# An antibody Fv against a cyanobacterial XRE-family regulator

The surface that the antibody covers is made of short helices and their connecting loops, where charged side chains lie among hydrophobic ones and exposed backbone. It belongs to an XRE-family transcriptional regulator from Cyanophyceae, and the sequence may represent one domain of that protein. All structures and effects described here come from computation, not from experiment.

Target: MFLTATRMDMKELREKAGLSAEEAAFKLGVAHSTIRNWESGKTEPSLGVTKISELLRLYQCTFEQLEEAVRETRTKIH

Starting antibody: VH: QVQLVQSGAEVKKPGASVKVSCKASGYTFSDHRITWVRQAPGQGLEWMGWIWQYFDLTNYAQRLQGRVTMTTDTSTSTAYMELRSLRSDDTAVYYCARITPLPGNYIYYYFDPWGQGTLVTVSS VL: DIQMTQSPSSLSASVGDRVTITCRASQSVSNFLNWYQQKPGKAPKLLISAVSNLHSGVPSRFSGSGSGTDFTLTISSLQPDDFATYYCQQAFGKGYTFGQGTKLEIK

A model of the two together, with the target as the first chain:
Amino acid sequence: MFLTATRMDMKELREKAGLSAEEAAFKLGVAHSTIRNWESGKTEPSLGVTKISELLRLYQCTFEQLEEAVRETRTKIH
Amino acid sequence: QVQLVQSGAEVKKPGASVKVSCKASGYTFSDHRITWVRQAPGQGLEWMGWIWQYFDLTNYAQRLQGRVTMTTDTSTSTAYMELRSLRSDDTAVYYCARITPLPGNYIYYYFDPWGQGTLVTVSS
Amino acid sequence: DIQMTQSPSSLSASVGDRVTITCRASQSVSNFLNWYQQKPGKAPKLLISAVSNLHSGVPSRFSGSGSGTDFTLTISSLQPDDFATYYCQQAFGKGYTFGQGTKLEIK
């Protein structure tokens, strides 16, 4: 049986995976500002398929959970 | 069958170091993090940290930061935990465990399976 | 680190009793909470994940509830095999901290 899903924004998803922004940027091969832009809702991940696959593995989430996090980040008033 | 098998009991003096091994079998070693938990005699479980061998990342409990090092040897599917500058209150059973995601819900984790435990006794 | 506090620290009960063990977090852990059972000389065993999800092979007399900061493990009718120490564990933050344990004893 599926349990009640926890809705997370992009920053929460990274932090749940136990990653600092610096660690995530380094392991993904992106600038620190790229992580900040994702988490502020200025941009979303726009990466090649293999890099998205590594993002999912690093953030320990499904594609659907990443998509939800992107949507949650955009709709939140910070 | 997924198993974690730990090295044998150790007796150490204060100020020494100990390195406990945890050999994994029955799954792809790099797919899951390994965590360490200790339990002093008659006491509860204390989470020590985890290592994520695939990404070469570690996260240590704040109380142990600076004294603990977790490593792996992927060629032998073995995790190691080293605790330095031992004190008598480090006497405990040390467990390794696999951090396992709930199927279909990767953001939910639990510890399963556990190793059998390794007694480390620190006495003067 | 998130502190997890269990209540009571120990409990005496008889076979057939309904037993309730509580766990409180120092800050919200949402529904990222697990329960483990440990018998003397053995490693802990997972009972419940994500507050209320019974692990494979766990009897239905075990149940979990709660959210946020307050959580409960219930055994509806205590059996001889249930005398053990029980631990809650938060899995919300980057660490995975445990409660101090509740020892469940016969009588």
């Amino acid at each position: 049986m599926f349990l009640t899903a926890t809705r997370m924004d992009m920053k929460e998803l990274r932090e749940k995976a136990g990653l600092s922004a610096e660690e995530a940027a380094f392991k993904l091969g992106v600038a620190h500002s790229t992580i900040r832009n994702w988490e502020s809702g200025k941009t979303e991940p726009s990466l090649g398929v293999t890099k998205i696959s590594e993002l999912l593995r690093l953030y320990q989430c499904t594609f659907e959970q990443l998509e939800e996090a992107v949507r949650e980040t955009r709709t939140k008033i910070h | 069958q997924v198993q974690l098998v730990q090295s044998g009991a150790e007796v150490k003096k204060p100020g020494a170091s100990v390195k406990v091994s945890c050999k994994a079998s029955g799954y792809t070693f790099s797919d899951h993090r390994i965590t360490w938990v200790r339990q002093a005699p008659g006491q509860g479980l204390e989470w020590m940290g985890w290592i994520w061998q695939y990404f070469d990342l570690t996260n240590y409990a704040q109380r142990l930061q600076g004294r603990v090092t977790m490593t792996t040897d992927t060629s032998t599917s073995t995790a190691y935990m080293e605790l330095r500058s031992l004190r008598s209150d480090d006497t405990a059973v040390y467990y390794c465990a696999r951090i396992t995601p709930l199927p279909g819900n990767y953001i939910y984790y639990y510890f399963d399976p556990w190793g059998q435990g390794t007694l480390v006794t620190v006495s003067s | 680190d998130i502190q997890m506090t269990q209540s009571p620290s120990s409990l005496s009960a008889s076979v057939g009793d309904r037993v309730t063990i509580t766990c409180r977090a120092s800050q919200s852990v949402s529904n990222f909470l697990n329960w483990y059972q440990q018998k003397p000389g053995k490693a802990p065993k997972l009972l419940i994940s994500a507050v209320s999800n019974l692990h494979s092979g766990v009897p239905s007399r075990f149940s979990g509830s709660g959210s946020g900061t307050d959580f409960t493990l219930t055994i509806s009718s205590l059996q001889p095999d249930d005398f053990a120490t029980y631990y809650c564990q938060q899995a919300f933050g980057k660490g995975y901290t445990f409660g101090q344990g509740t020892k469940l004893e016969i009588k």

Residues are numbered sequentially along each chain, not by an antibody numbering scheme. Antibody residues are marked heavy or light. Each step makes one or more replacements in the template, meaning the best design so far, and is compared with it. The first template is the starting antibody, which cannot be placed on the target with confidence.

## Heavy CDR1 and CDR2 and the light-chain loops

Step 1 puts leucine in place of heavy Phe55, tyrosine in place of light Asn53 and methionine in place of light Phe92. Predicted binding is weaker. Neither version has a reliable binding geometry, so contacts cannot explain the difference, and the template stays.

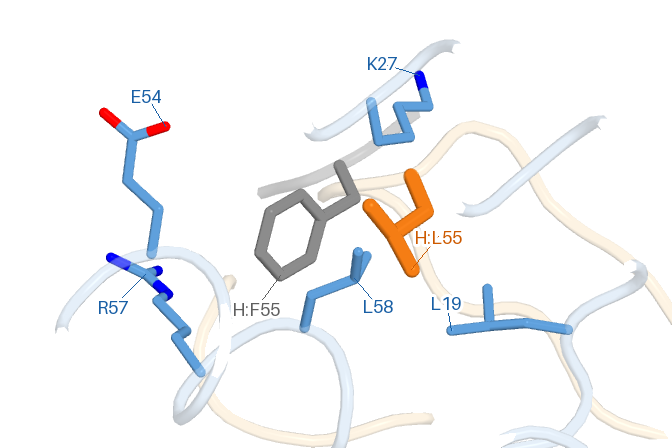
Leucine in place of heavy Phe55 near target Lys27, Glu54, Arg57 and Leu58, with the old side chain gray, the new one orange and target residues blue. Each close-up shows one of several predicted models, with close polar atoms joined by dashes; the discussion ignores those that don't recur across predictions.

In step 2, methionine in place of heavy Arg33 and threonine in place of light Ala91 are together predicted to be harmful. The antibody's position remains uncertain, leaving no structural explanation, and both are dropped.

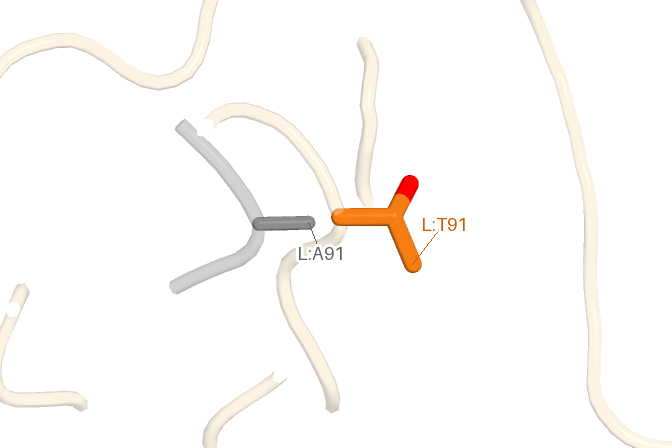
Threonine in place of light Ala91, with no target residue close enough to be drawn.

Step 3 introduces arginine in place of both light Ser30 and light Lys94, and predicted binding is stronger. A credible complex now emerges. Light Arg30 hydrogen-bonds to the backbone of target Arg7 and forms a salt bridge with target Glu12. Light Arg94 rests against target Gly18, hydrogen-bonds to its backbone and pairs with target Glu23. Arginine's long reach and broad, positive tip plausibly suit sites where backbone carbonyls lie near acidic side chains. The share of each replacement is unknown, and both enter the template.

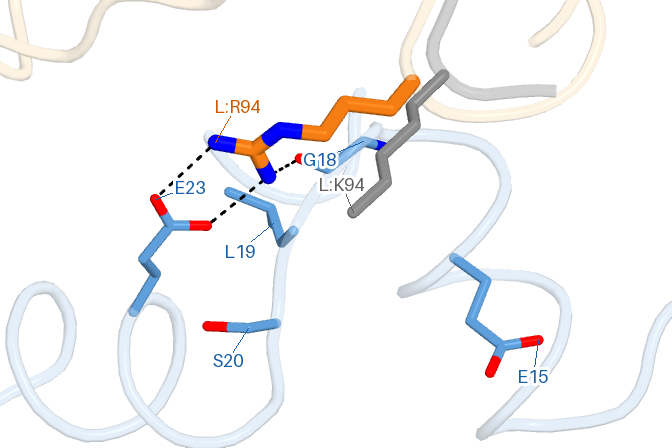
Arginine in place of light Lys94, with target Glu15, Gly18, Leu19, Ser20 and Glu23.

## Heavy CDR2 and CDR3

Aspartate in place of heavy Phe55, step 4, is predicted to be severely damaging. The phenylalanine lies against target Lys27, Arg57 and Leu58, and its backbone hydrogen-bonds to that lysine. With aspartate, the complex is no longer reliably modelled. Despite the positive charges nearby, the site appears to need a nonpolar face to cover the leucine and the hydrocarbon stems of lysine and arginine. Phenylalanine stays.

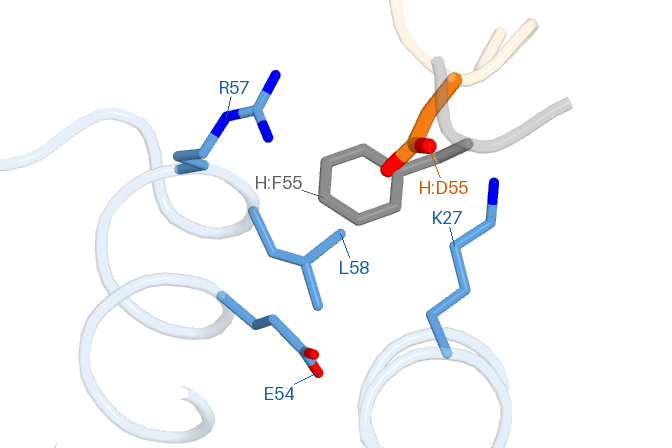
Aspartate in place of heavy Phe55, with target Lys27, Glu54, Arg57 and Leu58.

Step 5 combines glutamate in place of heavy Tyr54 with arginine in place of heavy Asn105, and predicted binding weakens. In the template, the tyrosine hydrogen-bonds to target Glu54 and lies against it and target Arg57, while the asparagine hydrogen-bonds to target Gln65. The variant has no dependable placement. Repulsion between the new glutamate and target Glu54 is one possible cause. Neither replacement is kept.

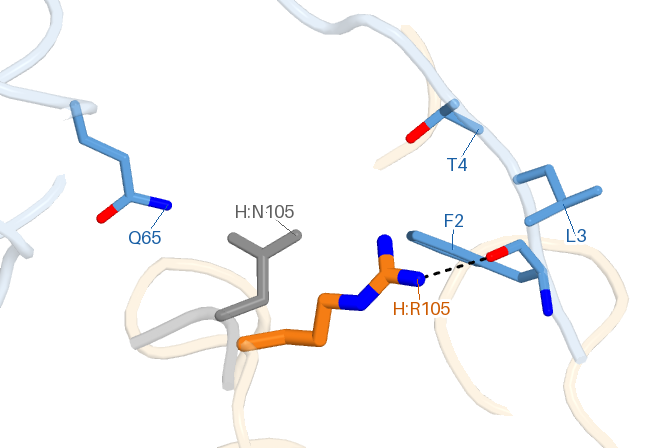
Arginine in place of heavy Asn105, with target Phe2, Leu3, Thr4 and Gln65.

For step 6, tryptophan in place of heavy Ile107 accompanies serine in place of heavy Tyr108. The pair is predicted to be harmful. The isoleucine sits against target Met8 and Gln65, with a backbone hydrogen bond to target Lys16, and the tyrosine hydrogen-bonds to target Thr6. The variant's position is uncertain, but tryptophan may be too bulky here, or serine too short to reach the threonine. The template is unchanged.

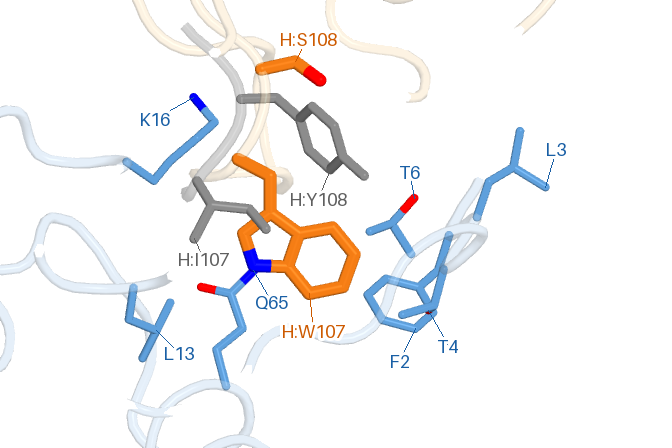
Tryptophan in place of heavy Ile107 and serine in place of heavy Tyr108, with target residues including Thr6, Leu13, Lys16 and Gln65.

Glutamine in place of heavy Arg33 and histidine in place of heavy Ile107 make up step 7, which gives weaker predicted binding. The complex again becomes uncertain. Glutamine may be unable to reproduce the arginine's hydrogen bond to target Gln60, and a polar ring may suit target Met8 less well than an aliphatic chain does. Both are discarded.

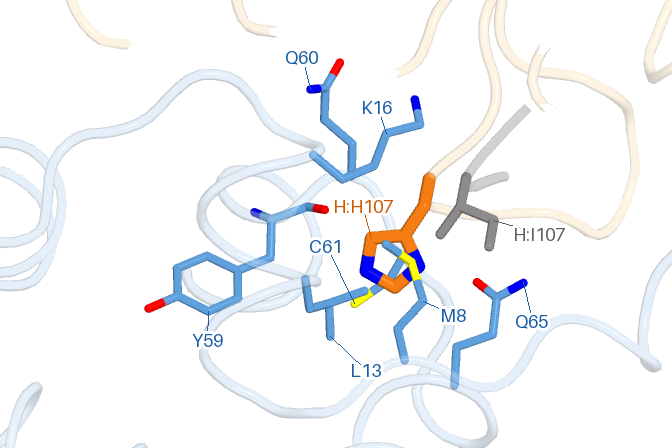
Histidine in place of heavy Ile107, laid onto the template's pose, with target residues including Met8, Lys16, Gln60 and Gln65.

In step 8, leucine in place of heavy Ile107 is predicted to be advantageous. It meets the same target residues, Met8 and Gln65, and keeps the backbone hydrogen bond to target Lys16, so the contacts alone do not explain the gain. Leucine has the same size but branches farther from the backbone, which may give a better fit. It is carried forward.

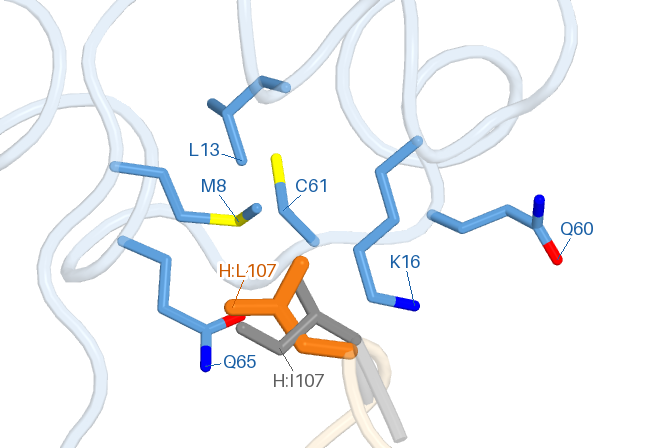
Leucine in place of heavy Ile107, with target Met8, Leu13, Lys16, Gln60, Cys61 and Gln65.

Step 9 sets leucine in place of heavy Tyr106 and arginine in place of light Asn53. Predicted binding is stronger. The leucine retains the tyrosine's contact with target Cys61 and adds target Thr62, suggesting that a compact side chain settles well on this loop. At light position 53, contact shifts from target Met1 to Phe2. Light Arg30 also comes near target Lys76, a like charge that may carry some cost. The two replacements share the result and join the template.

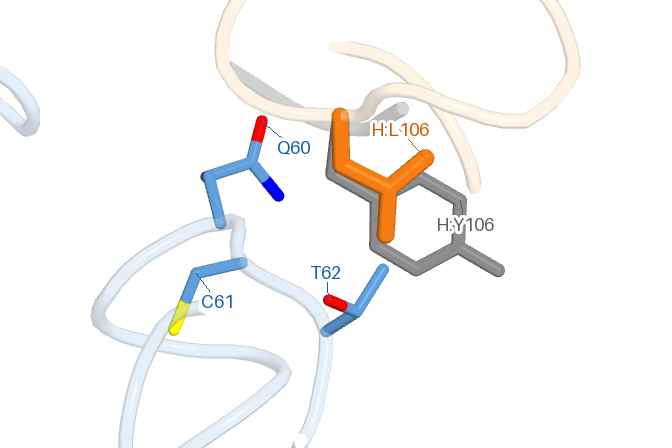
Leucine in place of heavy Tyr106, with target Gln60, Cys61 and Thr62.

With leucine in place of heavy Phe55 as the sole replacement in step 10, predicted binding is much weaker. Leucine keeps the backbone hydrogen bond to target Lys27 and the contact with target Leu58, but no longer covers the lysine or target Arg57. Its neighbours suffer too: heavy Trp52 leaves target Leu58, and heavy Tyr54 loses its hold on target Glu54. New contacts from heavy Leu57 to target Leu19 and from heavy Leu102 to target Leu3 do not compensate. Hydrophobicity alone seems insufficient, and the broad ring probably helps seat the whole loop. Phenylalanine is retained.

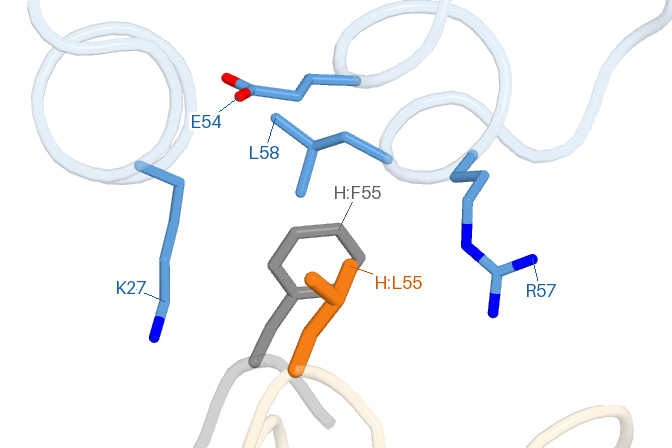
Leucine in place of heavy Phe55, with target Lys27, Glu54, Arg57 and Leu58.

## The CDR3 loops and their neighbours

Step 11 brings alanine in place of heavy Gln53, phenylalanine in place of heavy Pro101 and tryptophan in place of light Phe92. Together they are predicted to be helpful. The tryptophan lies against target Met8, whereas the smaller ring only grazes it and target Lys16. Heavy Phe101 brushes target Gln60, which proline does not reach, and heavy position 53 makes no lasting contact in either form.

Elsewhere, heavy Arg33 and Asn59 gain hydrogen bonds to the backbone of target Ala17 and Gly18, respectively. Heavy Leu106 reaches target Gln60, while heavy Leu107 loses contact with target Leu13. Fuller coverage of the methionine and the new backbone bonds may both contribute, but no replacement can be singled out. All three are adopted.

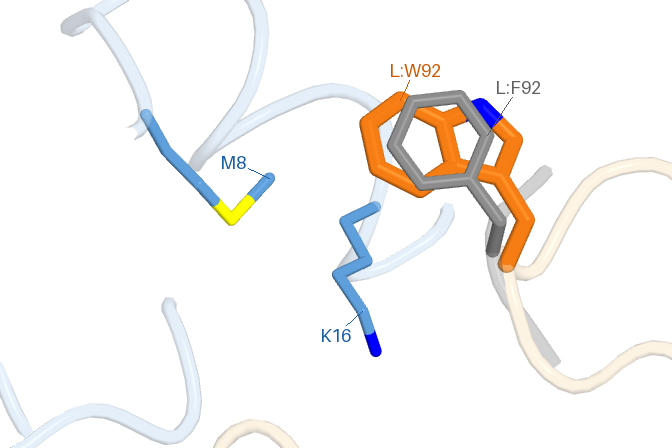
Tryptophan in place of light Phe92, with target Met8 and Lys16.

Serine in place of heavy Leu57 and lysine in place of heavy Tyr109, step 12, weaken predicted binding. The leucine lies across target Glu23 and Lys27, whereas serine only skims the lysine. The tyrosine makes slight contact with target Lys16, and its replacement brings a like charge close to that residue. Heavy Lys109 does touch and hydrogen-bond to target Gln60, and heavy Arg33 also bonds to it, but lost packing and repulsion probably outweigh these gains. The template stands.

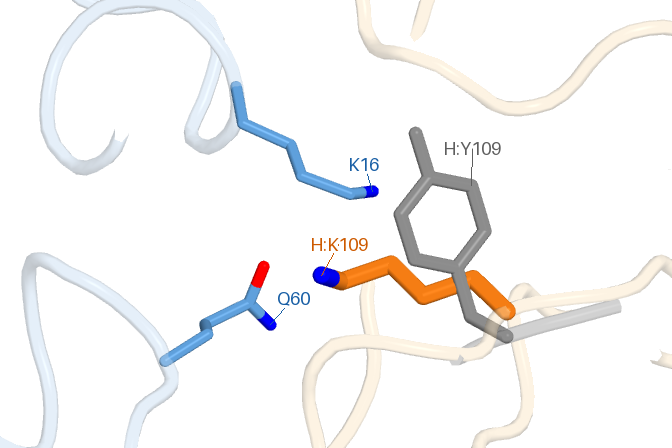
Lysine in place of heavy Tyr109, with target Lys16 and Gln60.

## Heavy CDR2 and the surrounding loops

Step 13 pairs glutamate in place of heavy Tyr54 with serine in place of heavy Phe55, a combination predicted to be highly damaging. Glutamate forms a salt bridge with target Arg57 but gives up the tyrosine's packing and its hydrogen bond to target Glu54. Serine preserves only the backbone bond to target Lys27, and heavy Trp52 loses contact with target Gln60. An ion pair appears to be a poor exchange for the two rings, and neither replacement is kept.

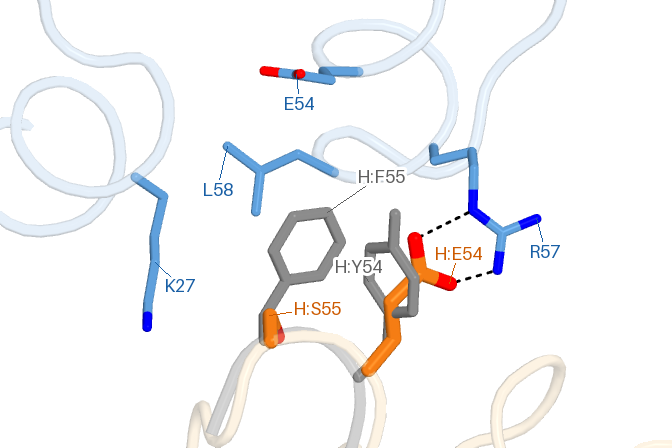
Glutamate in place of heavy Tyr54 and serine in place of heavy Phe55, with target Lys27, Glu54, Arg57 and Leu58.

In step 14, leucine in place of both heavy Phe55 and light Phe32 makes predicted binding far weaker. Heavy Leu55 touches target Lys27 and Leu58 but misses Arg57. Heavy Tyr54 again detaches from target Glu54, and heavy Leu57 from target Glu23. Light Leu32 keeps the ring's contacts with target Thr6 and Lys16, while heavy Leu107 gains target Leu13 and light Arg30 gains target Thr6. The resemblance to step 10 points to the heavy replacement, although the light one may contribute. Both phenylalanines stay.

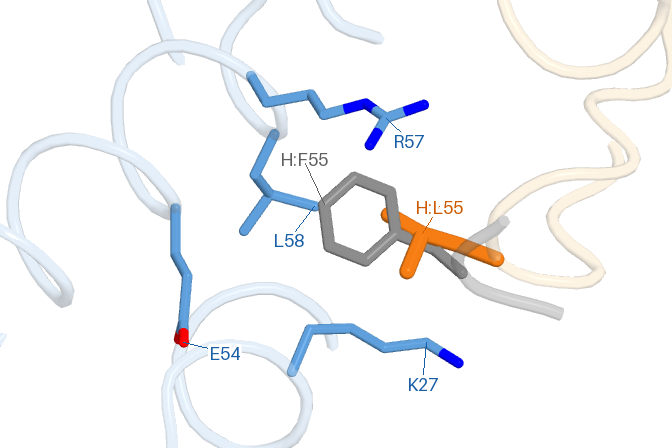
Leucine in place of heavy Phe55, with target Lys27, Glu54, Arg57 and Leu58.

Step 15 uses serine in place of heavy Thr100 and leucine in place of light Tyr96, and predicted binding strengthens. Neither position touches the target consistently, before or after. Light Phe32 gains contact with target Met8, while heavy Asn59 loses its bond to target Gly18 and heavy Leu107 its packing against target Lys16. These shifts do not clearly explain the result, though smaller side chains may let the loops settle differently. Both replacements pass into the template.

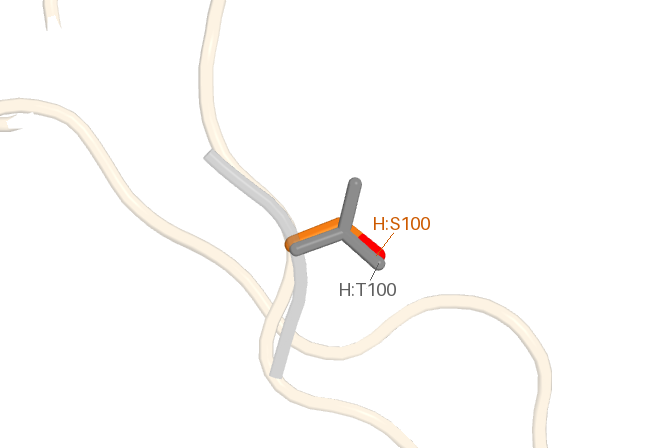
Serine in place of heavy Thr100, with no target residue near enough to be drawn.

Step 16 has glutamate in place of heavy Tyr54, aspartate in place of heavy Leu57 and histidine in place of light Arg30. The set is predicted to be very harmful. The glutamate touches and pairs with target Arg57 but loses the bond to target Glu54. The aspartate trades packing against target Glu23 and Lys27 for a salt bridge with the lysine.

Histidine rests on target Thr6 and avoids the like charge of target Lys76, but forfeits the arginine's bonds to target Arg7 and Glu12. Light Phe32 also leaves target Met8. Heavy Leu107 reaches target Leu13 and heavy Tyr108 bonds to the backbone of target Thr4, apparently too little to offset losses on both chains. The template is retained.

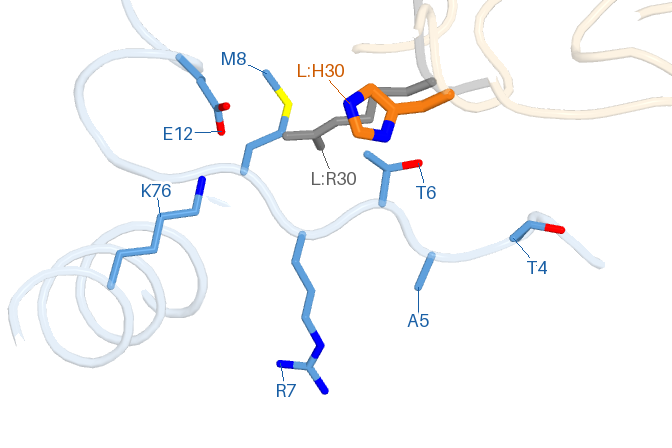
Histidine in place of light Arg30, with target residues including Thr6, Arg7, Glu12 and Lys76.

With aspartate in place of heavy Tyr54 and leucine in place of heavy Gly104 in step 17, predicted binding is weaker. Aspartate exchanges the tyrosine's packing and hydrogen bond for a salt bridge with target Arg57. The leucine makes no lasting contact where glycine grazes target Thr62. Heavy Trp52 loses target Arg57, heavy Phe55 its packing against target Lys27, and light Phe32 target Met8. The ion pair again seems unable to make up for lost packing, although removing glycine may also strain its loop. Neither replacement is adopted.

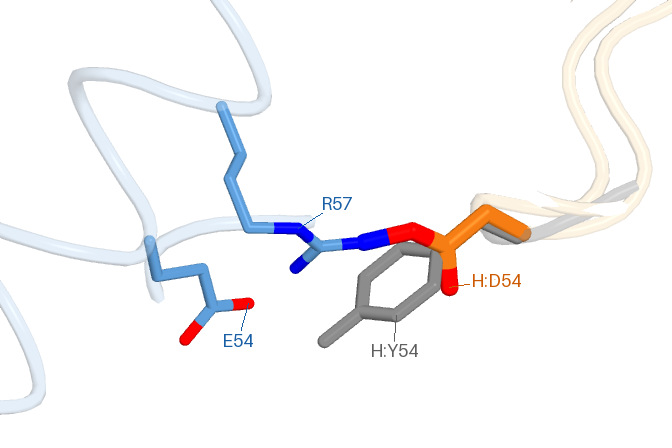
Aspartate in place of heavy Tyr54, with target Glu54 and Arg57.

## The complex as a whole

The best design is the template from step 15, which combines the replacements of steps 3, 8, 9, 11 and 15. Its interface is modelled with confidence, and its predicted binding is far stronger than that of the starting antibody.

Best design: VH: QVQLVQSGAEVKKPGASVKVSCKASGYTFSDHRITWVRQAPGQGLEWMGWIWAYFDLTNYAQRLQGRVTMTTDTSTSTAYMELRSLRSDDTAVYYCARISFLPGNLLYYYFDPWGQGTLVTVSS VL: DIQMTQSPSSLSASVGDRVTITCRASQSVRNFLNWYQQKPGKAPKLLISAVSRLHSGVPSRFSGSGSGTDFTLTISSLQPDDFATYYCQQAWGRGLTFGQGTKLEIK

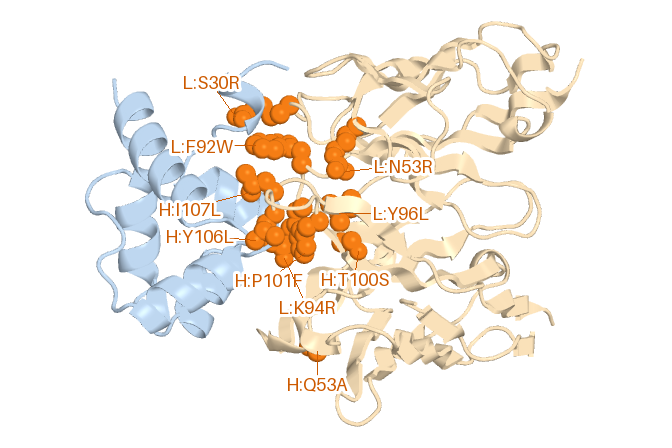
The whole complex, with the target pale blue, the antibody pale orange and side chains that differ from the start as orange spheres.

## What the target asks of a binder

The predictions favor aromatic cover over target Lys27, Glu54, Arg57 and Leu58. Heavy Phe55 has the clearest support, since both aspartate and leucine are predicted to be very damaging on their own. Heavy Trp52 and Tyr54 extend this cover, the tyrosine adding a hydrogen bond to target Glu54. Heavy Leu57 spans target Glu23 and Lys27, and heavy Asp31 pairs with target Arg57.

Around target Met8, the favored residues are hydrophobic: leucine at heavy 107, with rings at light 32 and 92. Target Lys16 hydrogen-bonds to the backbones of heavy Leu107 and light Ala91, and its own backbone bonds to heavy Tyr109. Along target Gln60, Cys61 and Gln65, heavy Phe101 and Leu106 supply packing and heavy Asn105 a hydrogen bond.

Arginine suits the exposed backbone, with light Arg30 at target Arg7 and Glu12, heavy Arg33 at target Ala17, and light Arg94 against target Gly18. The salt bridge that light Arg94 initially makes with target Glu23 is absent from the best design.

Above all, the predictions disfavor giving up the ring at heavy 55. On the less direct evidence of combined replacements, they also disfavor acids at heavy 54 or 57, large or polar rings at heavy 107, and a positive charge beside target Lys16. On this surface, covering the stems of charged side chains appears to be worth more than trading that cover for a salt bridge.